# Side-chain changes in a minibinder against ribosomal protein bS6

The target was small ribosomal subunit protein bS6 from Selenomonadaceae: MRKYEVIFIVKPMEEEATNAVIEKFVKLIQTNGGMIDKEDRWGKKRLVYEIKDYTDGYYCLLNVTAEPACMKECDRVMKITDDLLKHMIVRAEELIAAGEKAAAEPEAGEAE

The starting design was a 66-residue minibinder: DEEEELDEEEEEELRSFINILVPAYERYRRDPERFRRLFREFSRRMSPKAVKKARRRLRRHGIRIQ

Predicted starting complex, target first:
């Protein structure tokens, strides 16, 4: 399994509907064998550029541990979900960011 | 034209990515490598012209990408 960051923007909706969208993808990931390491809700924010005439969006980041196939399915479903204004899935690479150890998890995200 | 206009579809995509990149920069303040990785993924998906425009637009938001 590899670590991923899944960032997405939900179009403006009632809070309950927004929560349902987020939970849909949490469940989708779990059903496909992934684990939600952290759900980081950034909240409602004004968009820098309007998307489909929306001026605001609800931002969410999911930290996920999953197989690449799980993320491919997540990406596929997100692309066809009208309630999402935009999303990005990025391999976290266990963050060499601390600069302390590429070796502990040998950049498994670099594997084909 | 010097502006090197993006076609409408690519411009829309660039704008949608900037909608993620700007708040992500703020959120990833304590971990600039996370932001750099995010920008790299964006760059892989866009043309060099679009990436150049992105750097300029991000700079207007106080974001400098090394």
């Amino acid at each position: 399994m590899r670590k991923y960051e899944v960032i997405f923007i939900v179009k403006p909706m009632e809070e309950e509907a927004t929560n349902a969208v987020i939970e849909k993808f949490v469940k989708l990931i779990q059903t496909n064998g992934g684990m939600i390491d952290k759900e980081d809700r950034w909240g409602k924010k004004r968009l820098v550029y309007e998307i489909k005439d929306y001026t605001d969006g609800y931002y969410c980041l999911l930290n996920v541990t999953a197989e690449p196939a799980c993320m491919k399915e997540c990406d596929r479903v997100m692309k066809i979900t009208d309630d999402l204004l935009k999303h990005m899935i990025v391999r976290a690479e266990e963050l060499i960011a601390a600069g302390e150890k590429a070796a502990a998890e040998p950049e498994a995200g670099e594997a084909e | 034209d010097e502006e090197e206009e993006l076609d409408e579809e690519e411009e829309e995509e660039l704008r949608s990515f900037i909608n993620i990149l700007v708040p992500a920069y703020e959120r990833y303040r304590r971990d600039p490598e996370r932001f750099r990785r995010l920008f790299r993924e964006f760059s892989r998906r866009m043309s060099p012209k679009a990436v150049k425009k992105a750097r300029r637009r991000l700079r207007r938001h106080g974001i400098r990408i090394q």

The site lay across the target's β-strands and neighbouring loops. Target I7, I9 and M88 formed a hydrophobic patch, accompanied by aromatic W42 and Y59 and charged E5, D40 and K86. Binder helix 1 crossed this surface and met the target loop carrying L47, V48 and Y49, while helix 2 reached toward target V90 and A92.

All structures and outcomes were computed rather than measured, with each binding change reflecting how a structure prediction model rated that variant's interface. The starting design served as the first running best.

## Trial 1: R27->Q

R27->Q, in helix 1, was expected to make little difference to binding. Glutamine stayed against target W42 but, being neutral, gave up arginine's salt bridge to target D40. New contacts may have compensated, since binder Y28 reached target W42 and binder R37 paired with target E5. The mutation was not kept.

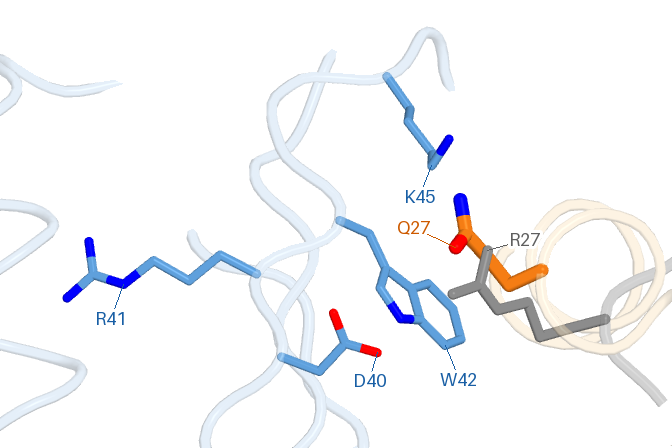
R27->Q near target D40 and W42, with the old side chain gray, the new one orange and target residues blue. In every panel, a dashed line is a polar contact in that particular model; the description keeps to bonds found in a majority of the models.

## Trial 2: S16->D and F17->Y

Together, S16->D and F17->Y in helix 1 left predicted binding about the same. Aspartate still touched target K86, but serine's hydrogen bond was gone and no salt bridge replaced it, despite the opposite charges. Tyrosine lay against target K86 and M88 as phenylalanine had. The starting design remained the running best.

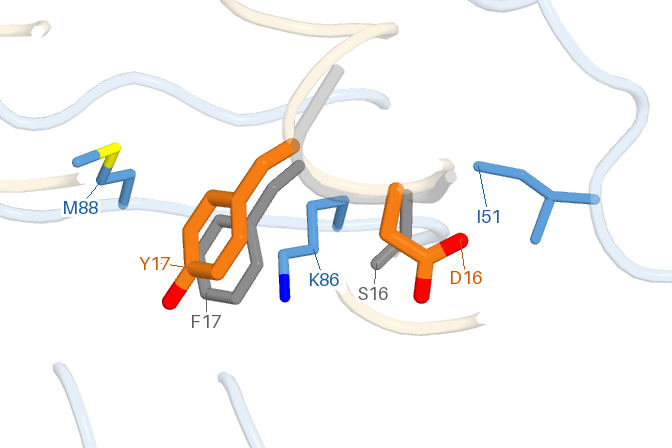
S16->D and F17->Y beside target I51, K86 and M88.

## Trial 3: I20->L and V22->T

The helix 1 mutations I20->L and V22->T were expected to hurt binding and were dropped. Isoleucine had nestled among target I7, I9, K86, H87 and M88, whereas leucine lost I9 and H87. Threonine still met target V48 but brought a hydroxyl to a nonpolar contact. Either leucine's different branching or threonine's polarity could have been responsible.

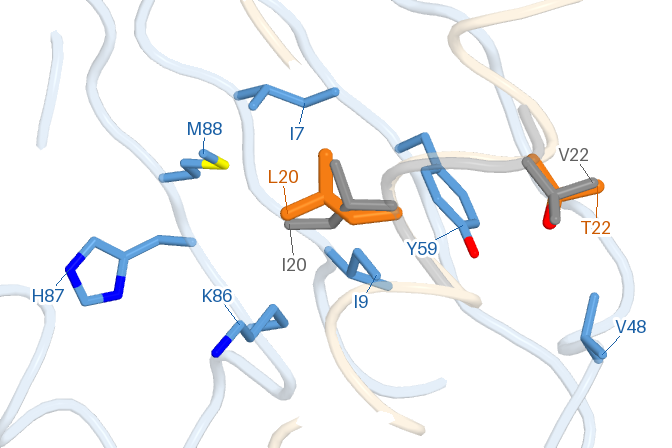
I20->L and V22->T with target I7, I9, V48, H87 and M88.

## Trial 4: I65->T

I65->T, in the loop at the binder's C-terminus, was expected to help, and the variant became the running best. Neither residue made steady contact with the target. Elsewhere, binder Y28 gained contact with target W42 and binder R37 lost target E93, but both changes had also appeared in trials 1 and 2 without benefit. The contacts did not explain the gain.

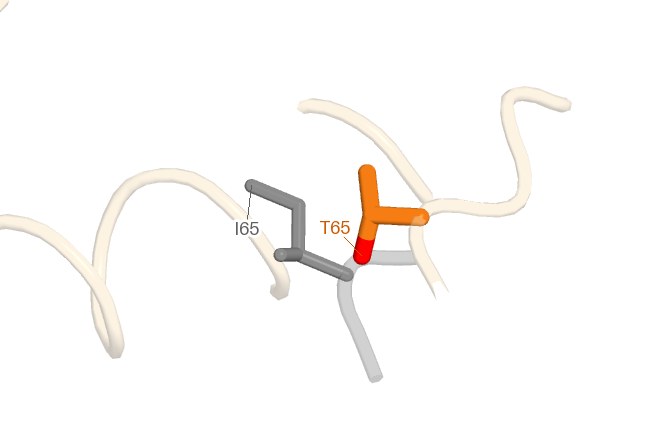
I65->T, with no target residue close enough to be drawn.

## Trial 5: R45->N

In helix 2, R45->N was expected to hurt relative to the new running best. Arginine had only grazed target I89, and asparagine made no lasting contact, so the interface offered little explanation. Asparagine's lower helix propensity or the loss of positive charge may have mattered. R45 was retained.

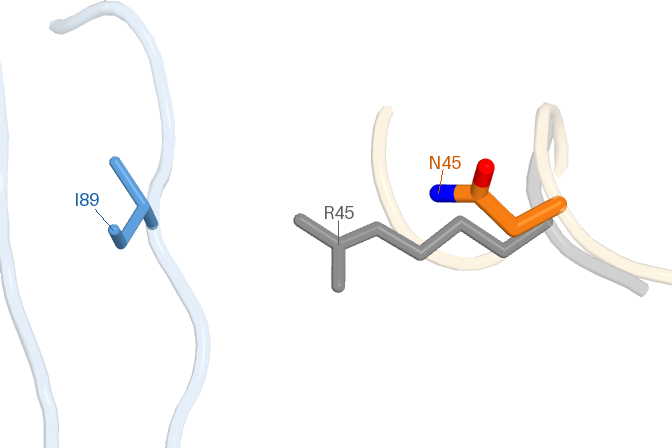
R45->N near target I89.

## Trial 6: E13->Q and N19->M

No real change in binding was expected from E13->Q with N19->M, both in helix 1. Position 13 traded a marginal contact with target K86 for one with M88. Methionine lost asparagine's hydrogen bonds to the backbone of target V48 and Y49, but stayed against L47 and Y49 and reached I51. The binder shifted, and its E12 formed a salt bridge with target K86. Gains apparently balanced losses, and neither mutation was kept.

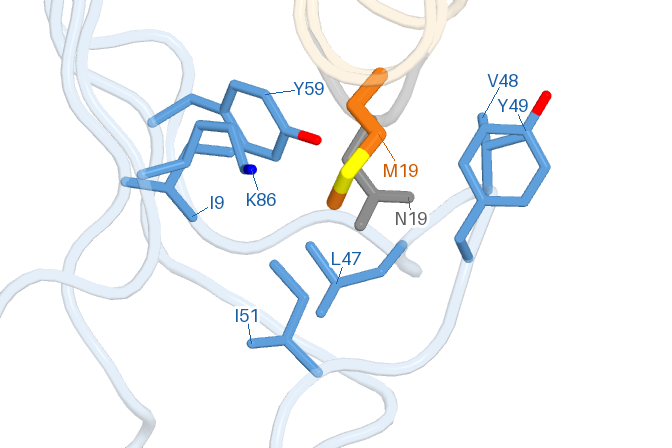
N19->M among target L47, V48, Y49, I51 and Y59.

## Trial 7: R37->M

R37->M in helix 2 was expected to hurt and was discarded. Arginine had rested against target A92 and E94, while methionine met A92 and E93. Although no salt bridge was lost, a positive side chain probably suited this acidic stretch better than a hydrophobic one.

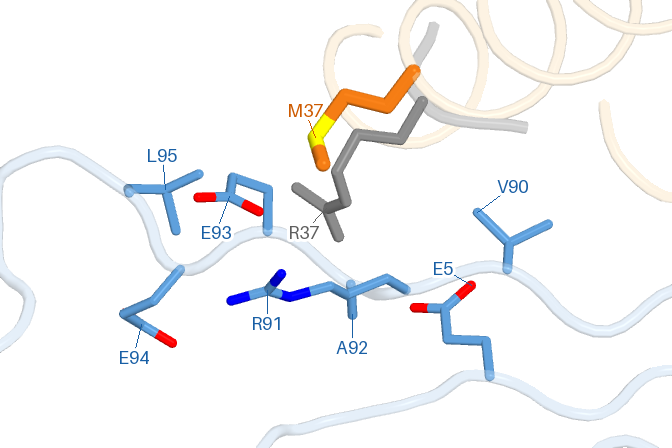
R37->M beside target A92, E93 and E94.

## Trial 8: I20->E and R27->Y

Combining I20->E and R27->Y in helix 1 was expected to hurt severely. Glutamate kept isoleucine's neighbours, which placed a carboxylate against hydrophobic target I7, I9 and M88. Tyrosine stayed on target W42 and replaced the salt bridge to target D40 with a hydrogen bond. Stripping water from a charge is costly, making E20 the likelier cause, though it was not tested alone. Both mutations were dropped.

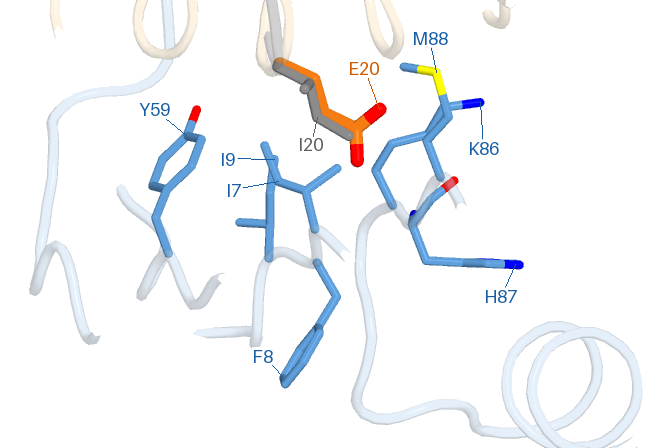
I20->E among target I7, I9, K86, H87 and M88.

## Trial 9: R40->G

Predicted binding held steady with R40->G in helix 2. Arginine had only brushed target E94, and glycine made no stable contact. Glycine tends to destabilize helices, but no such cost showed in the modelled interface. The running best was unchanged.

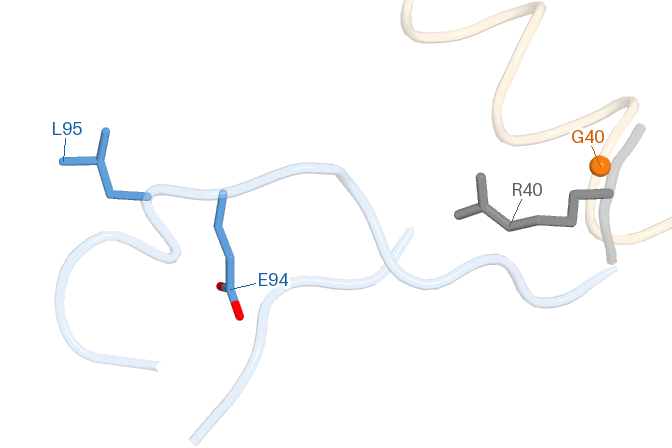
R40->G near target E94 and L95.

## Trial 10: E12->R and F17->Y

E12->R and F17->Y, both in helix 1, were expected to help, and they joined T65 in the running best. Position 12 had no steady target contact before or after, and tyrosine preserved phenylalanine's contacts with target K86 and M88, leaving the gain unexplained by contacts. The charge reversal might have suited the target's acidic C-terminal tail at a distance. F17->Y had brought no gain alongside S16->D, but neither trial isolated it, so the credit belonged to the pair.

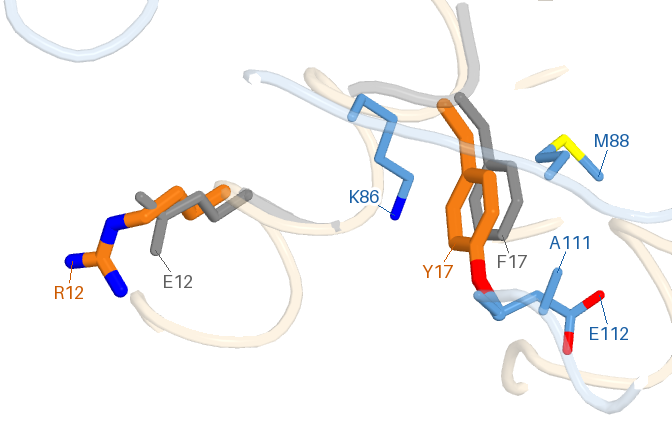
E12->R and F17->Y with target K86, M88, A111 and E112.

## Trial 11: P23->A and S43->A

P23->A in helix 1 with S43->A in helix 2 was expected neither to help nor to hurt. Like proline, A23 touched target W42, K45 and Y59, while position 43 stayed out of the interface. A small nonpolar side chain therefore seemed sufficient at position 23. The pair was not carried forward.

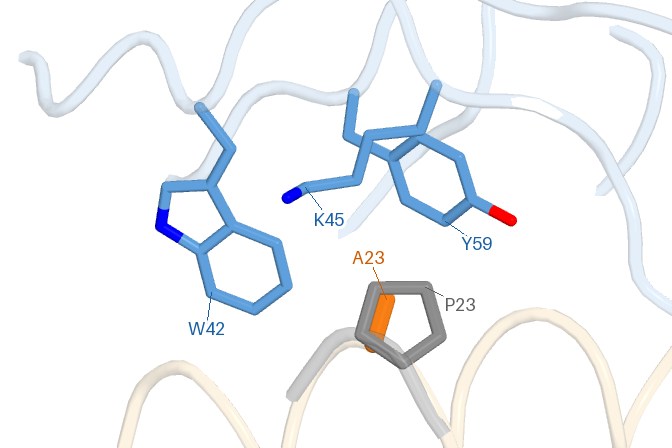
P23->A against target W42, K45 and Y59.

## Trial 12: E9->A

E9->A, early in helix 1, had essentially no expected effect and was not adopted. Neither side chain held a contact with the target, consistent with a position outside the interface.

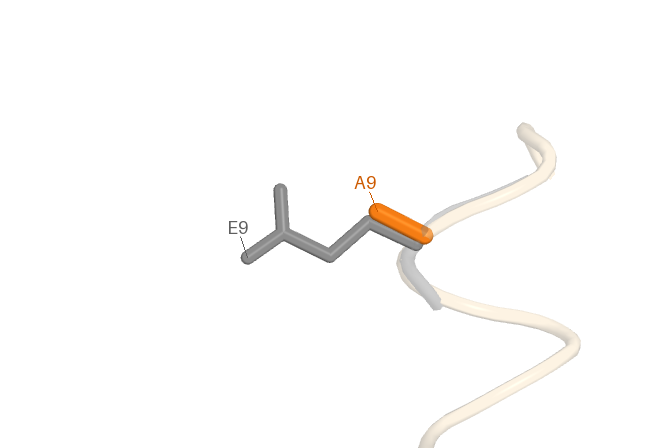
E9->A, with no target residue near enough to show.

## Trial 13: A24->M and E41->V

A24->M in helix 1 and E41->V in helix 2 were together expected to hurt. Methionine kept alanine's contact with target W42 and added L61, while binder P23 lost target K45. Valine stayed against target M88 and V90 and removed a negative charge near target E110 and E112. Extra contact and less repulsion looked favourable, but crowding at position 24 or valine's modest helix propensity may have outweighed them. Neither mutation was kept.

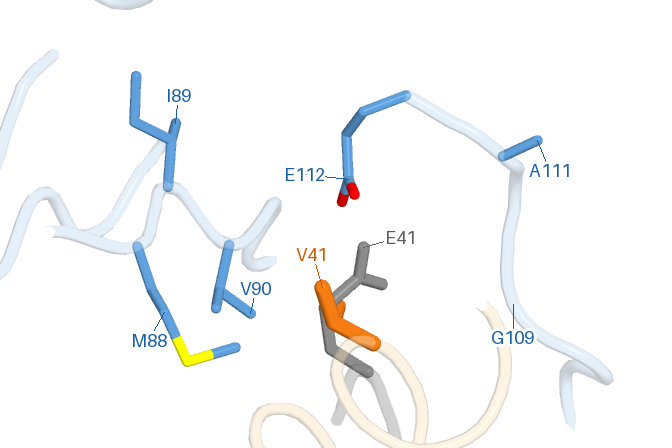
E41->V near target M88, V90 and E112.

## Trial 14: R15->E and V22->L

Introducing R15->E and V22->L into helix 1 was expected to hurt, so the running best stood. Position 15 still touched target Y49 and position 22 still touched target V48, but binder I18 lost its contact with V48. Glutamate may have suited the aromatic ring less well than arginine, or the larger leucine may have disturbed the fit against the loop.

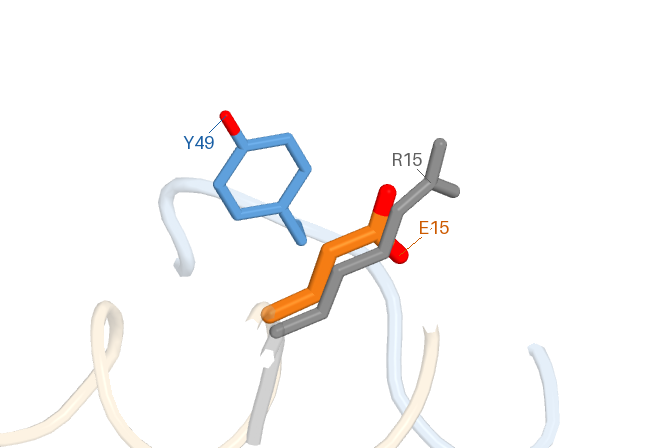
R15->E beside target Y49.

## Trial 15: S16->W and E33->M

The pairing of S16->W in helix 1 with E33->M in helix 2 was expected to hurt and was set aside. Tryptophan touched target I51 and K86 but lacked serine's hydrogen bond to K86, and position 33 had no steady contact either way. That bond had also vanished in trial 2 without a net penalty, so tryptophan's bulk or an indirect effect of M33 seemed a more plausible cause.

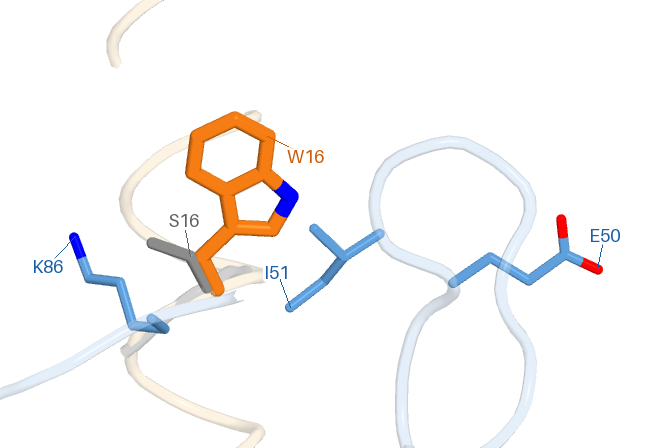
S16->W near target E50, I51 and K86.

## Trial 16: I20->R and Y28->F

In helix 1, I20->R with Y28->F was expected to hurt greatly. Of isoleucine's target contacts, arginine kept only M88. Phenylalanine lost both tyrosine's hydrogen bond to target E5 and its contact with target W42. The binder shifted, and its L38 left target I7 and M88. As in trial 8, a charge at position 20 probably clashed with the hydrophobic patch, although F28 may have contributed. The variant was discarded.

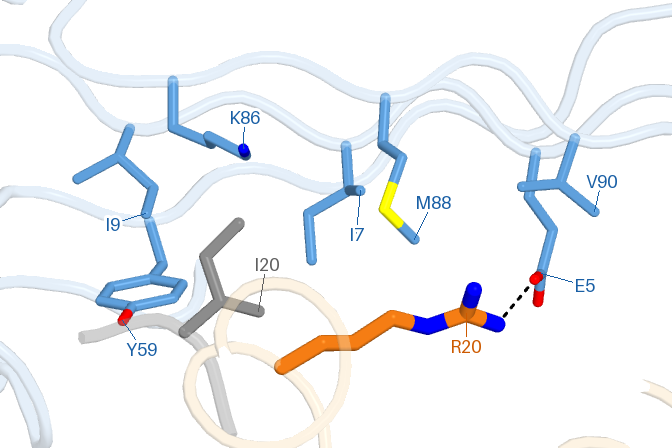
I20->R with target I7, I9, K86 and M88.

## Trial 17: Y28->W

Y28->W in helix 1 left expected binding much as it was. Tryptophan lost the hydrogen bond to target E5 but laid its larger ring against target E5, I7 and W42. The added packing may have offset the polar interaction, and Y28 stayed.

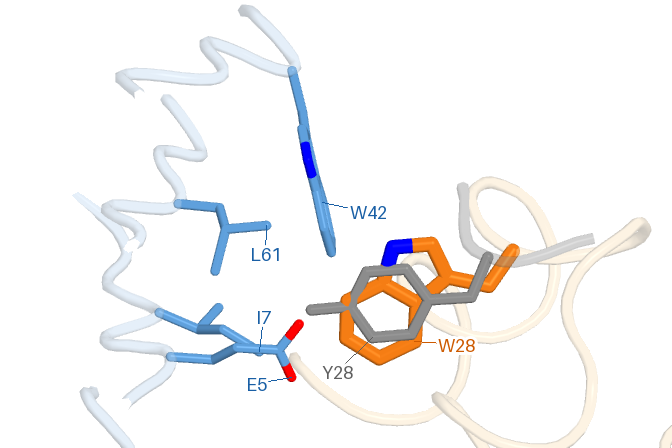
Y28->W among target E5, I7, W42 and L61.

## The overall best design

The best design carried E12->R, F17->Y and I65->T: DEEEELDEEEERELRSYINILVPAYERYRRDPERFRRLFREFSRRMSPKAVKKARRRLRRHGIRTQ

It was predicted to bind better than the start, with a confidently modelled interface. Of the mutated positions, only 17 steadily touched the target.

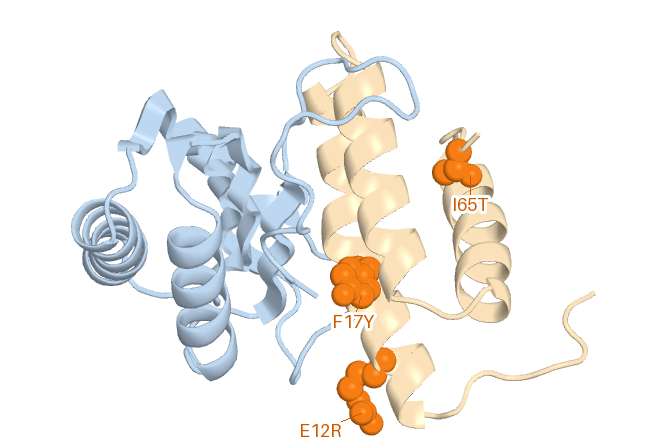
The final complex, with the target pale blue, the binder pale orange and side chains that differ from the start as orange spheres.

## What this target wants from a binder

The predictions favored a hydrophobic centre, with binder I20 against target I7, I9 and M88, supported by binder L38 and an aromatic residue at 17. Every variant replacing I20 fared worse, and the charged replacements far worse, though each carried a second mutation. Small side chains at binder positions 16, 23 and 24 suited the surrounding surface, while binder R15, I18, N19 and V22 lined the target loop around V48 and Y49.

Several polar contacts appeared exchangeable, as variants with binder Q27, M19 or W28 held level. In helix 2, the predictions favored keeping R37 near the target's acidic stretch and retaining R45, which formed a salt bridge with target E112 in the final model. They also favored binder T65 and the R12 and Y17 pair, for reasons the contacts left open. They argued most strongly against charge at position 20, and more tentatively against bulk at 16 or 24 and against replacing V22.